# Designing a minibinder against a Puniceicoccus transcriptional repressor

A tyrosine stands out from a helix at the center of this site on a transcriptional repressor from Puniceicoccus, with charged side chains, strands and loops around it. The binder is a 75-residue helical miniprotein. All structures here are models, and every effect on binding is an estimate that no experiment has checked.

Target sequence: MGQSTDNLKKAVTERLQSSSLRITKKRRRILEALLNFDRPETAVEIREGASLPESDLVTVYRTMEAFESIGILQKVPLENGGHLFELIVPGDHHHHFVCRECHKAERLEMCLFTELEKRAKTLGFAKVAHVMEVYGLCPKCQ

Starting binder: QSLIERLRRILDELENIGRYILQDLEYVRRRRRRRRGGGGDYYARIRAILESALKTVREQIREVREILYDLLAQQ

Predicted complex (target, then binder):
Amino acid sequence: MGQSTDNLKKAVTERLQSSSLRITKKRRRILEALLNFDRPETAVEIREGASLPESDLVTVYRTMEAFESIGILQKVPLENGGHLFELIVPGDHHHHFVCRECHKAERLEMCLFTELEKRAKTLGFAKVAHVMEVYGLCPKCQ
Amino acid sequence: QSLIERLRRILDELENIGRYILQDLEYVRRRRRRRRGGGGDYYARIRAILESALKTVREQIREVREILYDLLAQQ
């Protein structure tokens, strides 16, 4: 429970309060599960962490869509088309090392793309964004 | 008109959700390699859960489209 976890919870709570998004009992359980994870997780893992029945998996996906729409959730692509999900402070964007075998993700602690975004703007591109994850095998899956 | 706009928004959300479930399902399907030792069917169970969710979303899409189509035909 570090300073950044408290900052994340505060920022997420403030964005939810300022949005028109309805926070149901199930969505609050999903939010609390997301706050307790220390890394991005799949929708199935989030459902399990929220203690919701299997029939609520659609509700989890719907909640991920809603949270992303207000900027508190980031999708992390898996190498072959699947997704992990994590909360973010609105306006932040994270990059990860992602294990090809177990899908566990570790955050990259620095942004490597500031220079590439500057180059794109020099070429006249506007609204520049990038997508990057690094895929490999974690120590446990070697 | 407001109902029609709301239904179109719901349909768009359902279609997005269906796409993500299908992408997650295809990811899980590619992980079919059996591990020696016979372990549980973890990926088979996850696949079944995702297949059920996809079926549910597709049924909801069909229902919303039918309602929307009927309302538009009344215009």

That tyrosine is the target's Tyr61. The binder's first helix crosses it and runs toward the target's His83 and Gly82, while its second lies along the target's Val44, Leu57 and Val58. Each step introduces mutations into the template, the best binder so far, and is compared with it.

1. With p.Tyr27Leu + p.Ile49Trp, predicted binding is sharply reduced. In the template, first-helix Tyr27 rests on the target's Leu78 and Gly82, and second-helix Ile49 on its Glu54 and Leu57. The variant has no dependable pose, so neither the lost ring nor the added bulk can be singled out.

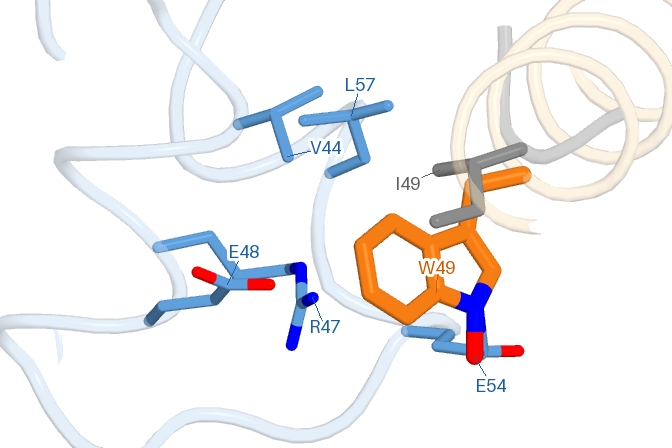
Binder p.Ile49Trp near target Arg47, Glu54 and Leu57, with the old side chain gray, the new one orange and target residues blue. The close-ups each come from a single predicted structure, whose polar contacts are dashed; a bond that most other predictions lack is treated as absent in the text.

2. The pair p.Tyr20His + p.Arg30Asn is predicted to bind worse. First-helix Tyr20 lies against the target's Tyr61, Lys75 and His83. Histidine gains a hydrogen bond to target Glu65 but leaves His83, as does binder Gln23. Asn30, much shorter than arginine, gives up the hydrogen bond to the backbone of target Asn80.

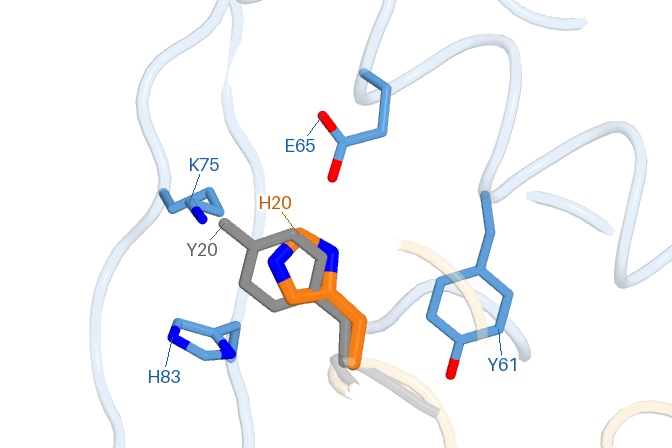
Binder p.Tyr20His with target Tyr61, Glu65, Lys75 and His83.

3. The calculation strongly disfavors p.Ile21Pro + p.Leu50Tyr. Ile21 and Leu50 press on target Tyr61 from different helices, and without them the binder cannot be placed reliably. Proline, which lacks a backbone amide hydrogen, may disrupt the first helix, and tyrosine may be a poor fit at 50.

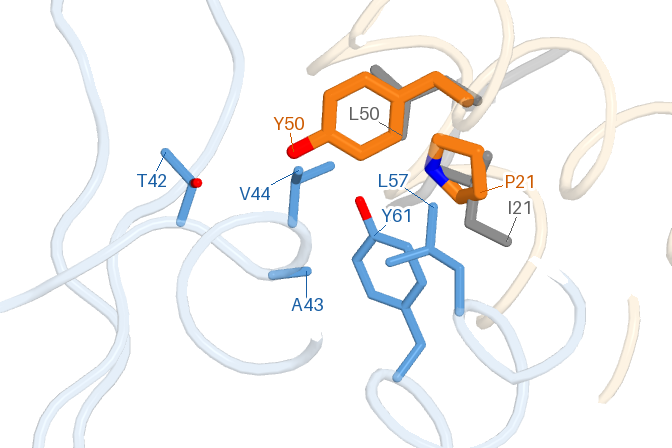
Binder p.Ile21Pro + p.Leu50Tyr near target Val44, Leu57 and Tyr61.

4. Under p.Tyr27Phe + p.Arg45Glu, the modelled interface deteriorates badly. Position 27 loses only a hydroxyl, whereas second-helix Arg45, which forms a salt bridge with target Glu54, reverses its charge. Repulsion is plausible, but the pose is too uncertain to show it.

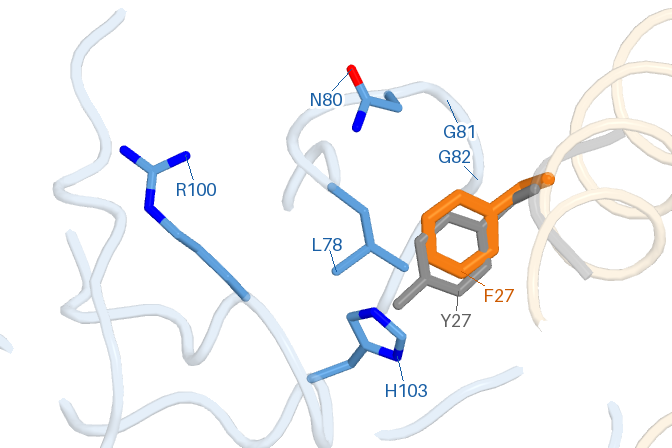
Binder p.Tyr27Phe near target Leu78, Gly81, Gly82 and His103.

5. With p.Gln23Ser + p.Ile49Gln, predicted binding is improved. Gln23 contacts the side chain of target His83; the smaller serine instead hydrogen-bonds to the backbone of target Gly82, and the two main chains bond there too. Gln49 keeps isoleucine's contact with target Glu54 and trades target Leu57 for a hydrogen bond to Arg47, suggesting that an amide suits this charged edge. Either mutation could account for the gain, and both enter the template.

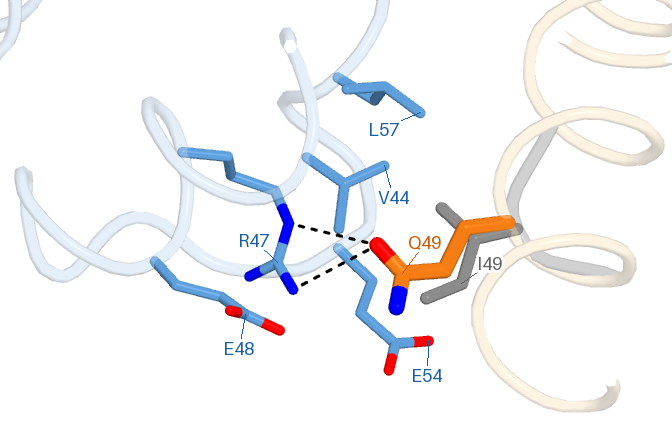
Binder p.Ile49Gln with target Arg47, Glu54 and Leu57.

6. Predicted binding is essentially unchanged by p.Arg30Gln + p.Leu50Phe. Leu50 now touches only Tyr61 on the target, and phenylalanine extends that to Val44 and Leu57. Gln30, meanwhile, loses arginine's hold on target Asn80. A gain and a loss may cancel, or both may be minor. The template stays as it is.

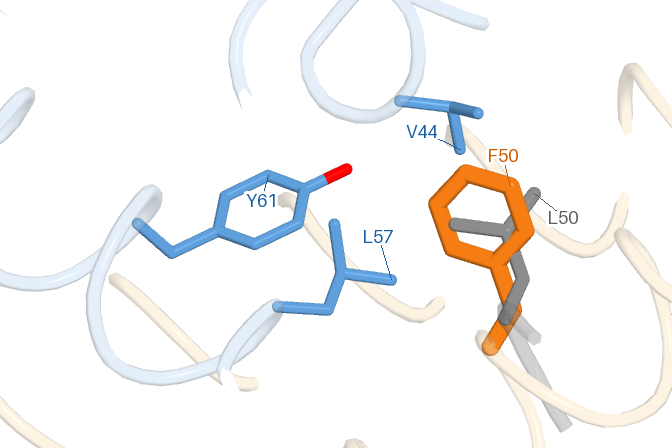
Binder p.Leu50Phe with target Val44, Leu57 and Tyr61.

7. The pair p.Asp24Gln + p.Ala53Val is predicted to be very harmful. First-helix Asp24 hydrogen-bonds to target Tyr61 and to both the side chain and backbone of target His83, a network that a longer, neutral glutamine may not reproduce. Valine adds branching where second-helix Ala53 meets target Leu57. No credible pose emerges to separate these explanations.

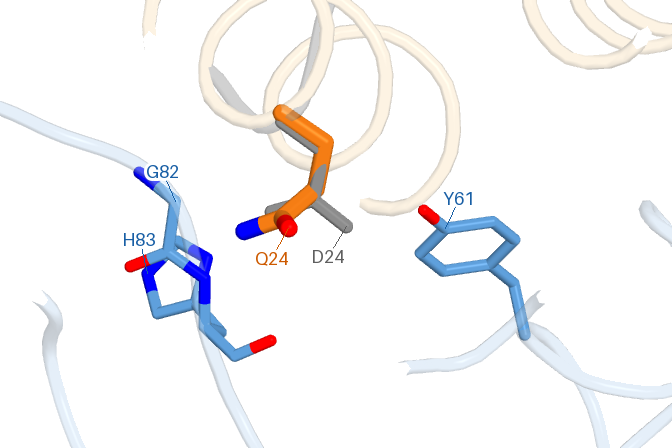
Binder p.Asp24Gln, laid onto the template's pose, with target Tyr61, Gly82 and His83.

8. The calculation disfavors p.Glu13Gln + p.Tyr27His. Histidine keeps tyrosine's packing on the target's Leu78, Gly81 and Gly82, and adds hydrogen bonds to its His103 and Gly81 backbone. Neutralizing first-helix Glu13, however, removes a salt bridge with target Arg62. That loss may matter, or histidine may fit less well than its contacts suggest.

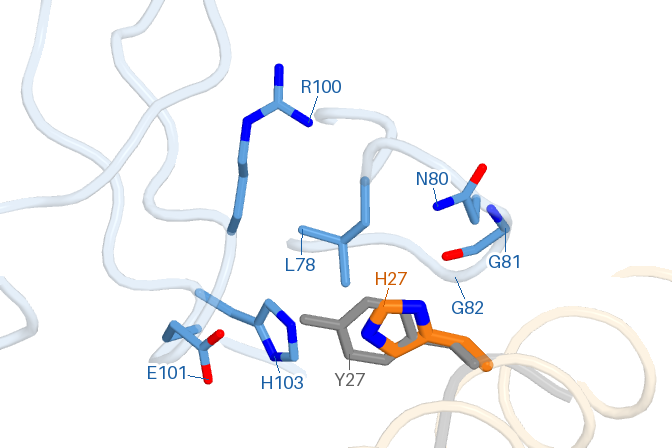
Binder p.Tyr27His with target Leu78, Gly81, Gly82 and His103.

9. A variant carrying p.Tyr27Phe + p.Gln49Arg is predicted to bind far worse, and it finds no reliable pose. Arginine puts a positive charge where Gln49 hydrogen-bonds to the target's own Arg47. Phe27 has now appeared in two steep declines, which casts suspicion on losing the hydroxyl, although each time a charge change comes with it.

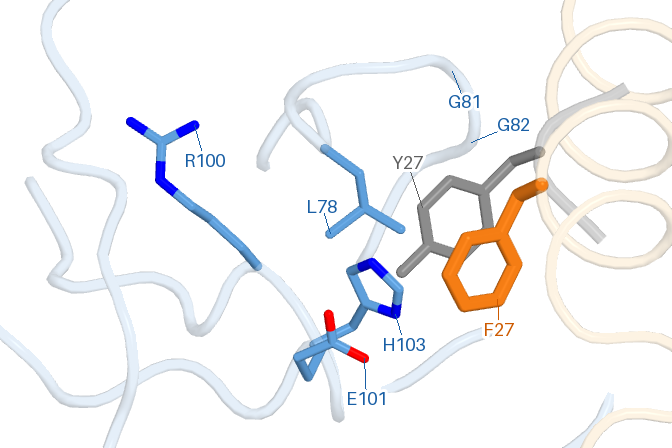
Binder p.Tyr27Phe near target Leu78, Gly82, Arg100 and Glu101.

10. With p.Ile46Leu + p.Leu50Arg, the modelled interface deteriorates severely. On the second helix, Ile46 packs against target Val44 and Leu50 against target Tyr61. Leucine preserves the hydrophobic character of 46, so a charge at 50 seems the likelier problem, but the variant's placement is too doubtful to confirm this.

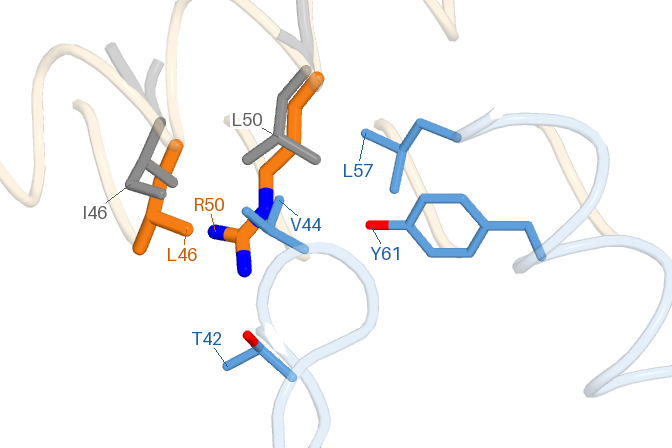
Binder p.Ile46Leu + p.Leu50Arg near target Val44, Leu57 and Tyr61.

11. Predicted binding is greatly reduced by p.Tyr27Asn + p.Gln49His. The small Asn27 keeps only Gly81 of tyrosine's target partners, losing Leu78 and Gly82. His49 hydrogen-bonds to target Glu54 instead of Arg47. Binder Asp24 also loses a hydrogen bond to target His83, so the disturbance seems to spread beyond the mutated positions.

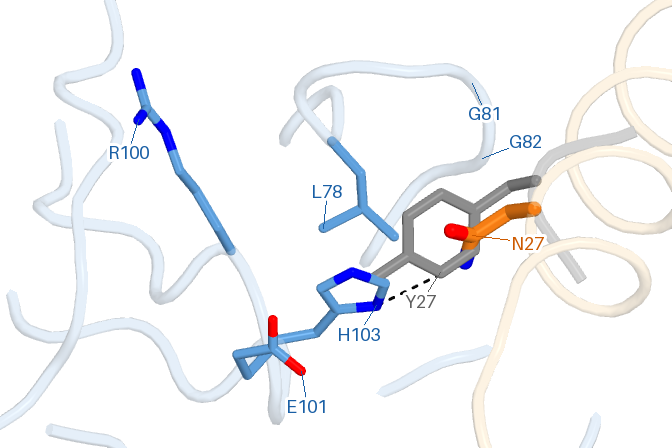
Binder p.Tyr27Asn with target Leu78, Gly81 and Gly82.

12. The pair p.Tyr27Leu + p.Arg31Leu is predicted to be harmful. Leu27 touches the target's Gly82 and His103 but no longer its Leu78 or Gly81. In the loop after the first helix, Leu31 also settles on His103, without arginine's salt bridge to target Glu101 or hydrogen bond to the Arg100 backbone. Binder Asp24 again loses a bond to target His83. The new packing apparently does not repay these losses.

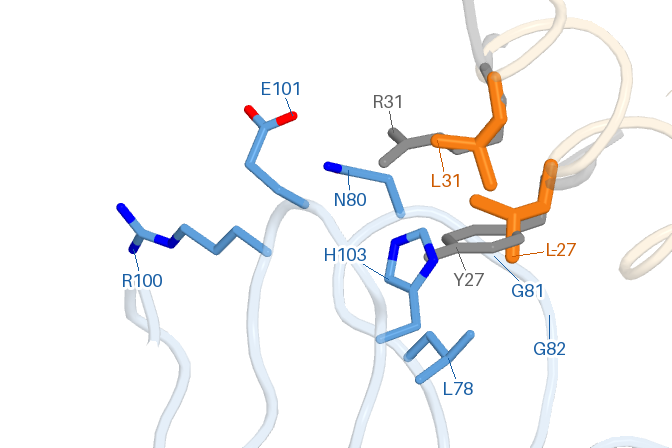
Binder p.Tyr27Leu + p.Arg31Leu with target Leu78, Arg100, Glu101 and His103.

13. The calculation strongly disfavors p.Leu14Gln + p.Asp24Tyr. First-helix position 14 only grazes target Arg62 with either side chain. Tyr24 reaches the target's Thr42, Leu78, Gly82 and His103, but abandons aspartate's hydrogen bonds to Tyr61 and His83, and binder Leu50 loses Tyr61 too. Together with step 7, this suggests that position 24 needs a short hydrogen-bond acceptor.

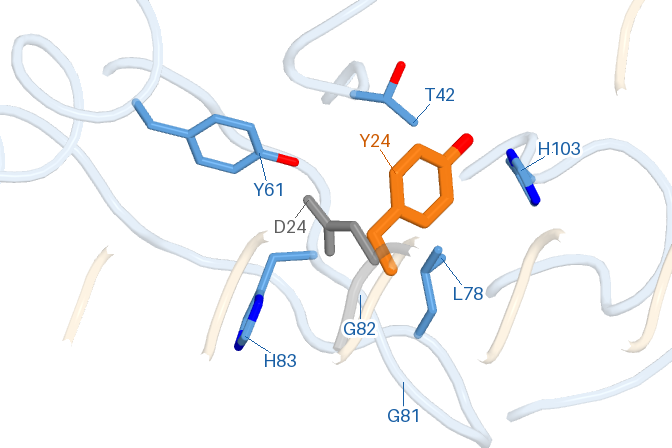
Binder p.Asp24Tyr with target Thr42, Tyr61, Leu78, His83 and His103.

14. The variant with p.Ile10Asp + p.Tyr20Leu is predicted to bind better. Leu20 retains tyrosine's packing on the target's Tyr61, Lys75 and His83, though the hydrogen bond to Lys75 disappears, as does that from binder Asn16 to target Glu65. First-helix position 10 makes no lasting target contact before or after. The contacts do not explain the gain; leucine may fit more comfortably, or aspartate may act indirectly. Both join the template.

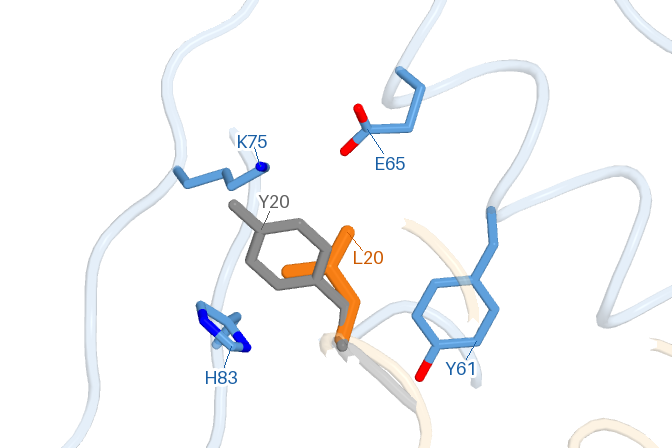
Binder p.Tyr20Leu with target Tyr61, Glu65, Lys75 and His83.

15. With p.Leu20Ser + p.Ala53Leu, predicted binding is drastically reduced, and no trustworthy pose remains. Serine is probably too small to cover the target's Tyr61, Lys75 and His83, while leucine may crowd target Leu57. Both enlargements of Ala53 accompany large declines, though neither is tested alone.

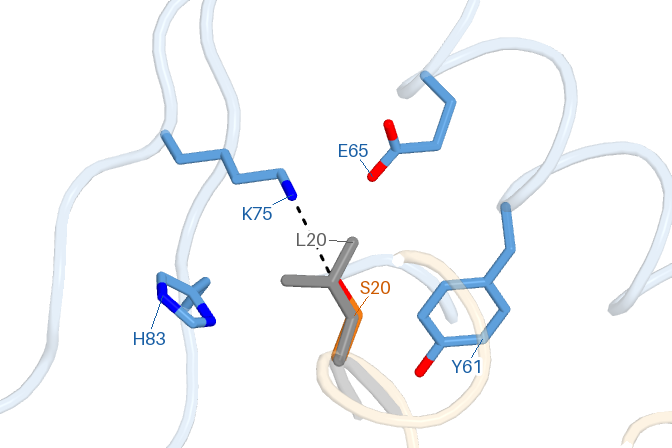
Binder p.Leu20Ser near target Tyr61, Lys75 and His83.

16. The pair p.Leu20Lys + p.Arg30Gln is disfavored by the calculation. Lys20 keeps leucine's packing partners and forms salt bridges with the target's Glu65 and Glu68, but brings its charge close to target Lys75. Binder Arg45 likewise ends up near target Arg47, and Gln30 only brushes target Asn80. Since Gln30 is tolerated alongside Phe50 in step 6, lysine is the likelier cause, though that is not established.

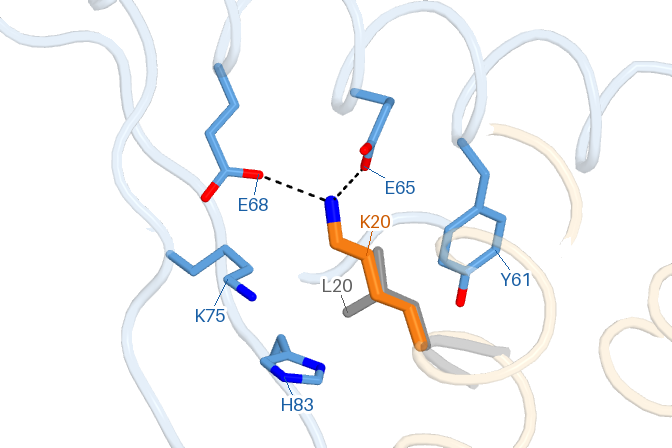
Binder p.Leu20Lys with target Tyr61, Glu65, Glu68 and Lys75.

The best design is the template from step 14, carrying p.Ile10Asp + p.Tyr20Leu + p.Gln23Ser + p.Ile49Gln. It is predicted to bind far better than the starting binder, and its interface is modelled with confidence.

Final binder: QSLIERLRRDLDELENIGRLILSDLEYVRRRRRRRRGGGGDYYARIRAQLESALKTVREQIREVREILYDLLAQQ

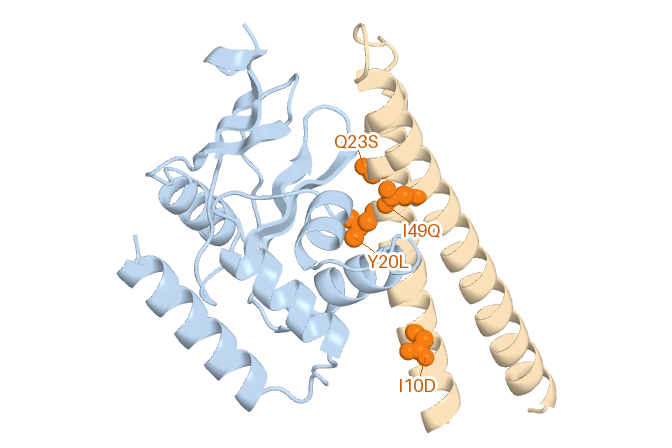
The final complex, with the target pale blue, the binder pale orange and the side chains that differ from the start as orange spheres.

What does this target want? Because the mutations come in pairs, preferences at single positions are inferences. The predictions favor a hydrophobic collar around target Tyr61, built from binder Ile17, Leu20, Ile21 and Leu50, with phenylalanine apparently tolerable at 50. Beside it, they favor short polar side chains: Asp24 bridging the target's Tyr61 and His83, and Ser23 meeting its Gly82 backbone.

Farther out, the favored binder keeps Tyr27 over the target's Leu78, Gly81 and Gly82, and Arg30 and Arg31 reaching its loops at Asn80 and Glu101. On the second helix, it has Ile46 against target Val44, a neutral Gln49 bonding to target Arg47 and Glu54, and a small Ala53 against target Leu57.

The predictions argue against replacing Asp24 or Tyr27, enlarging Ala53, putting proline in the first helix, or placing positive charge at 20, 49 or 50. Extra contacts alone are a poor guide: on this surface, the calculation favors additions that leave the packing and hydrogen bonds around target Tyr61 intact.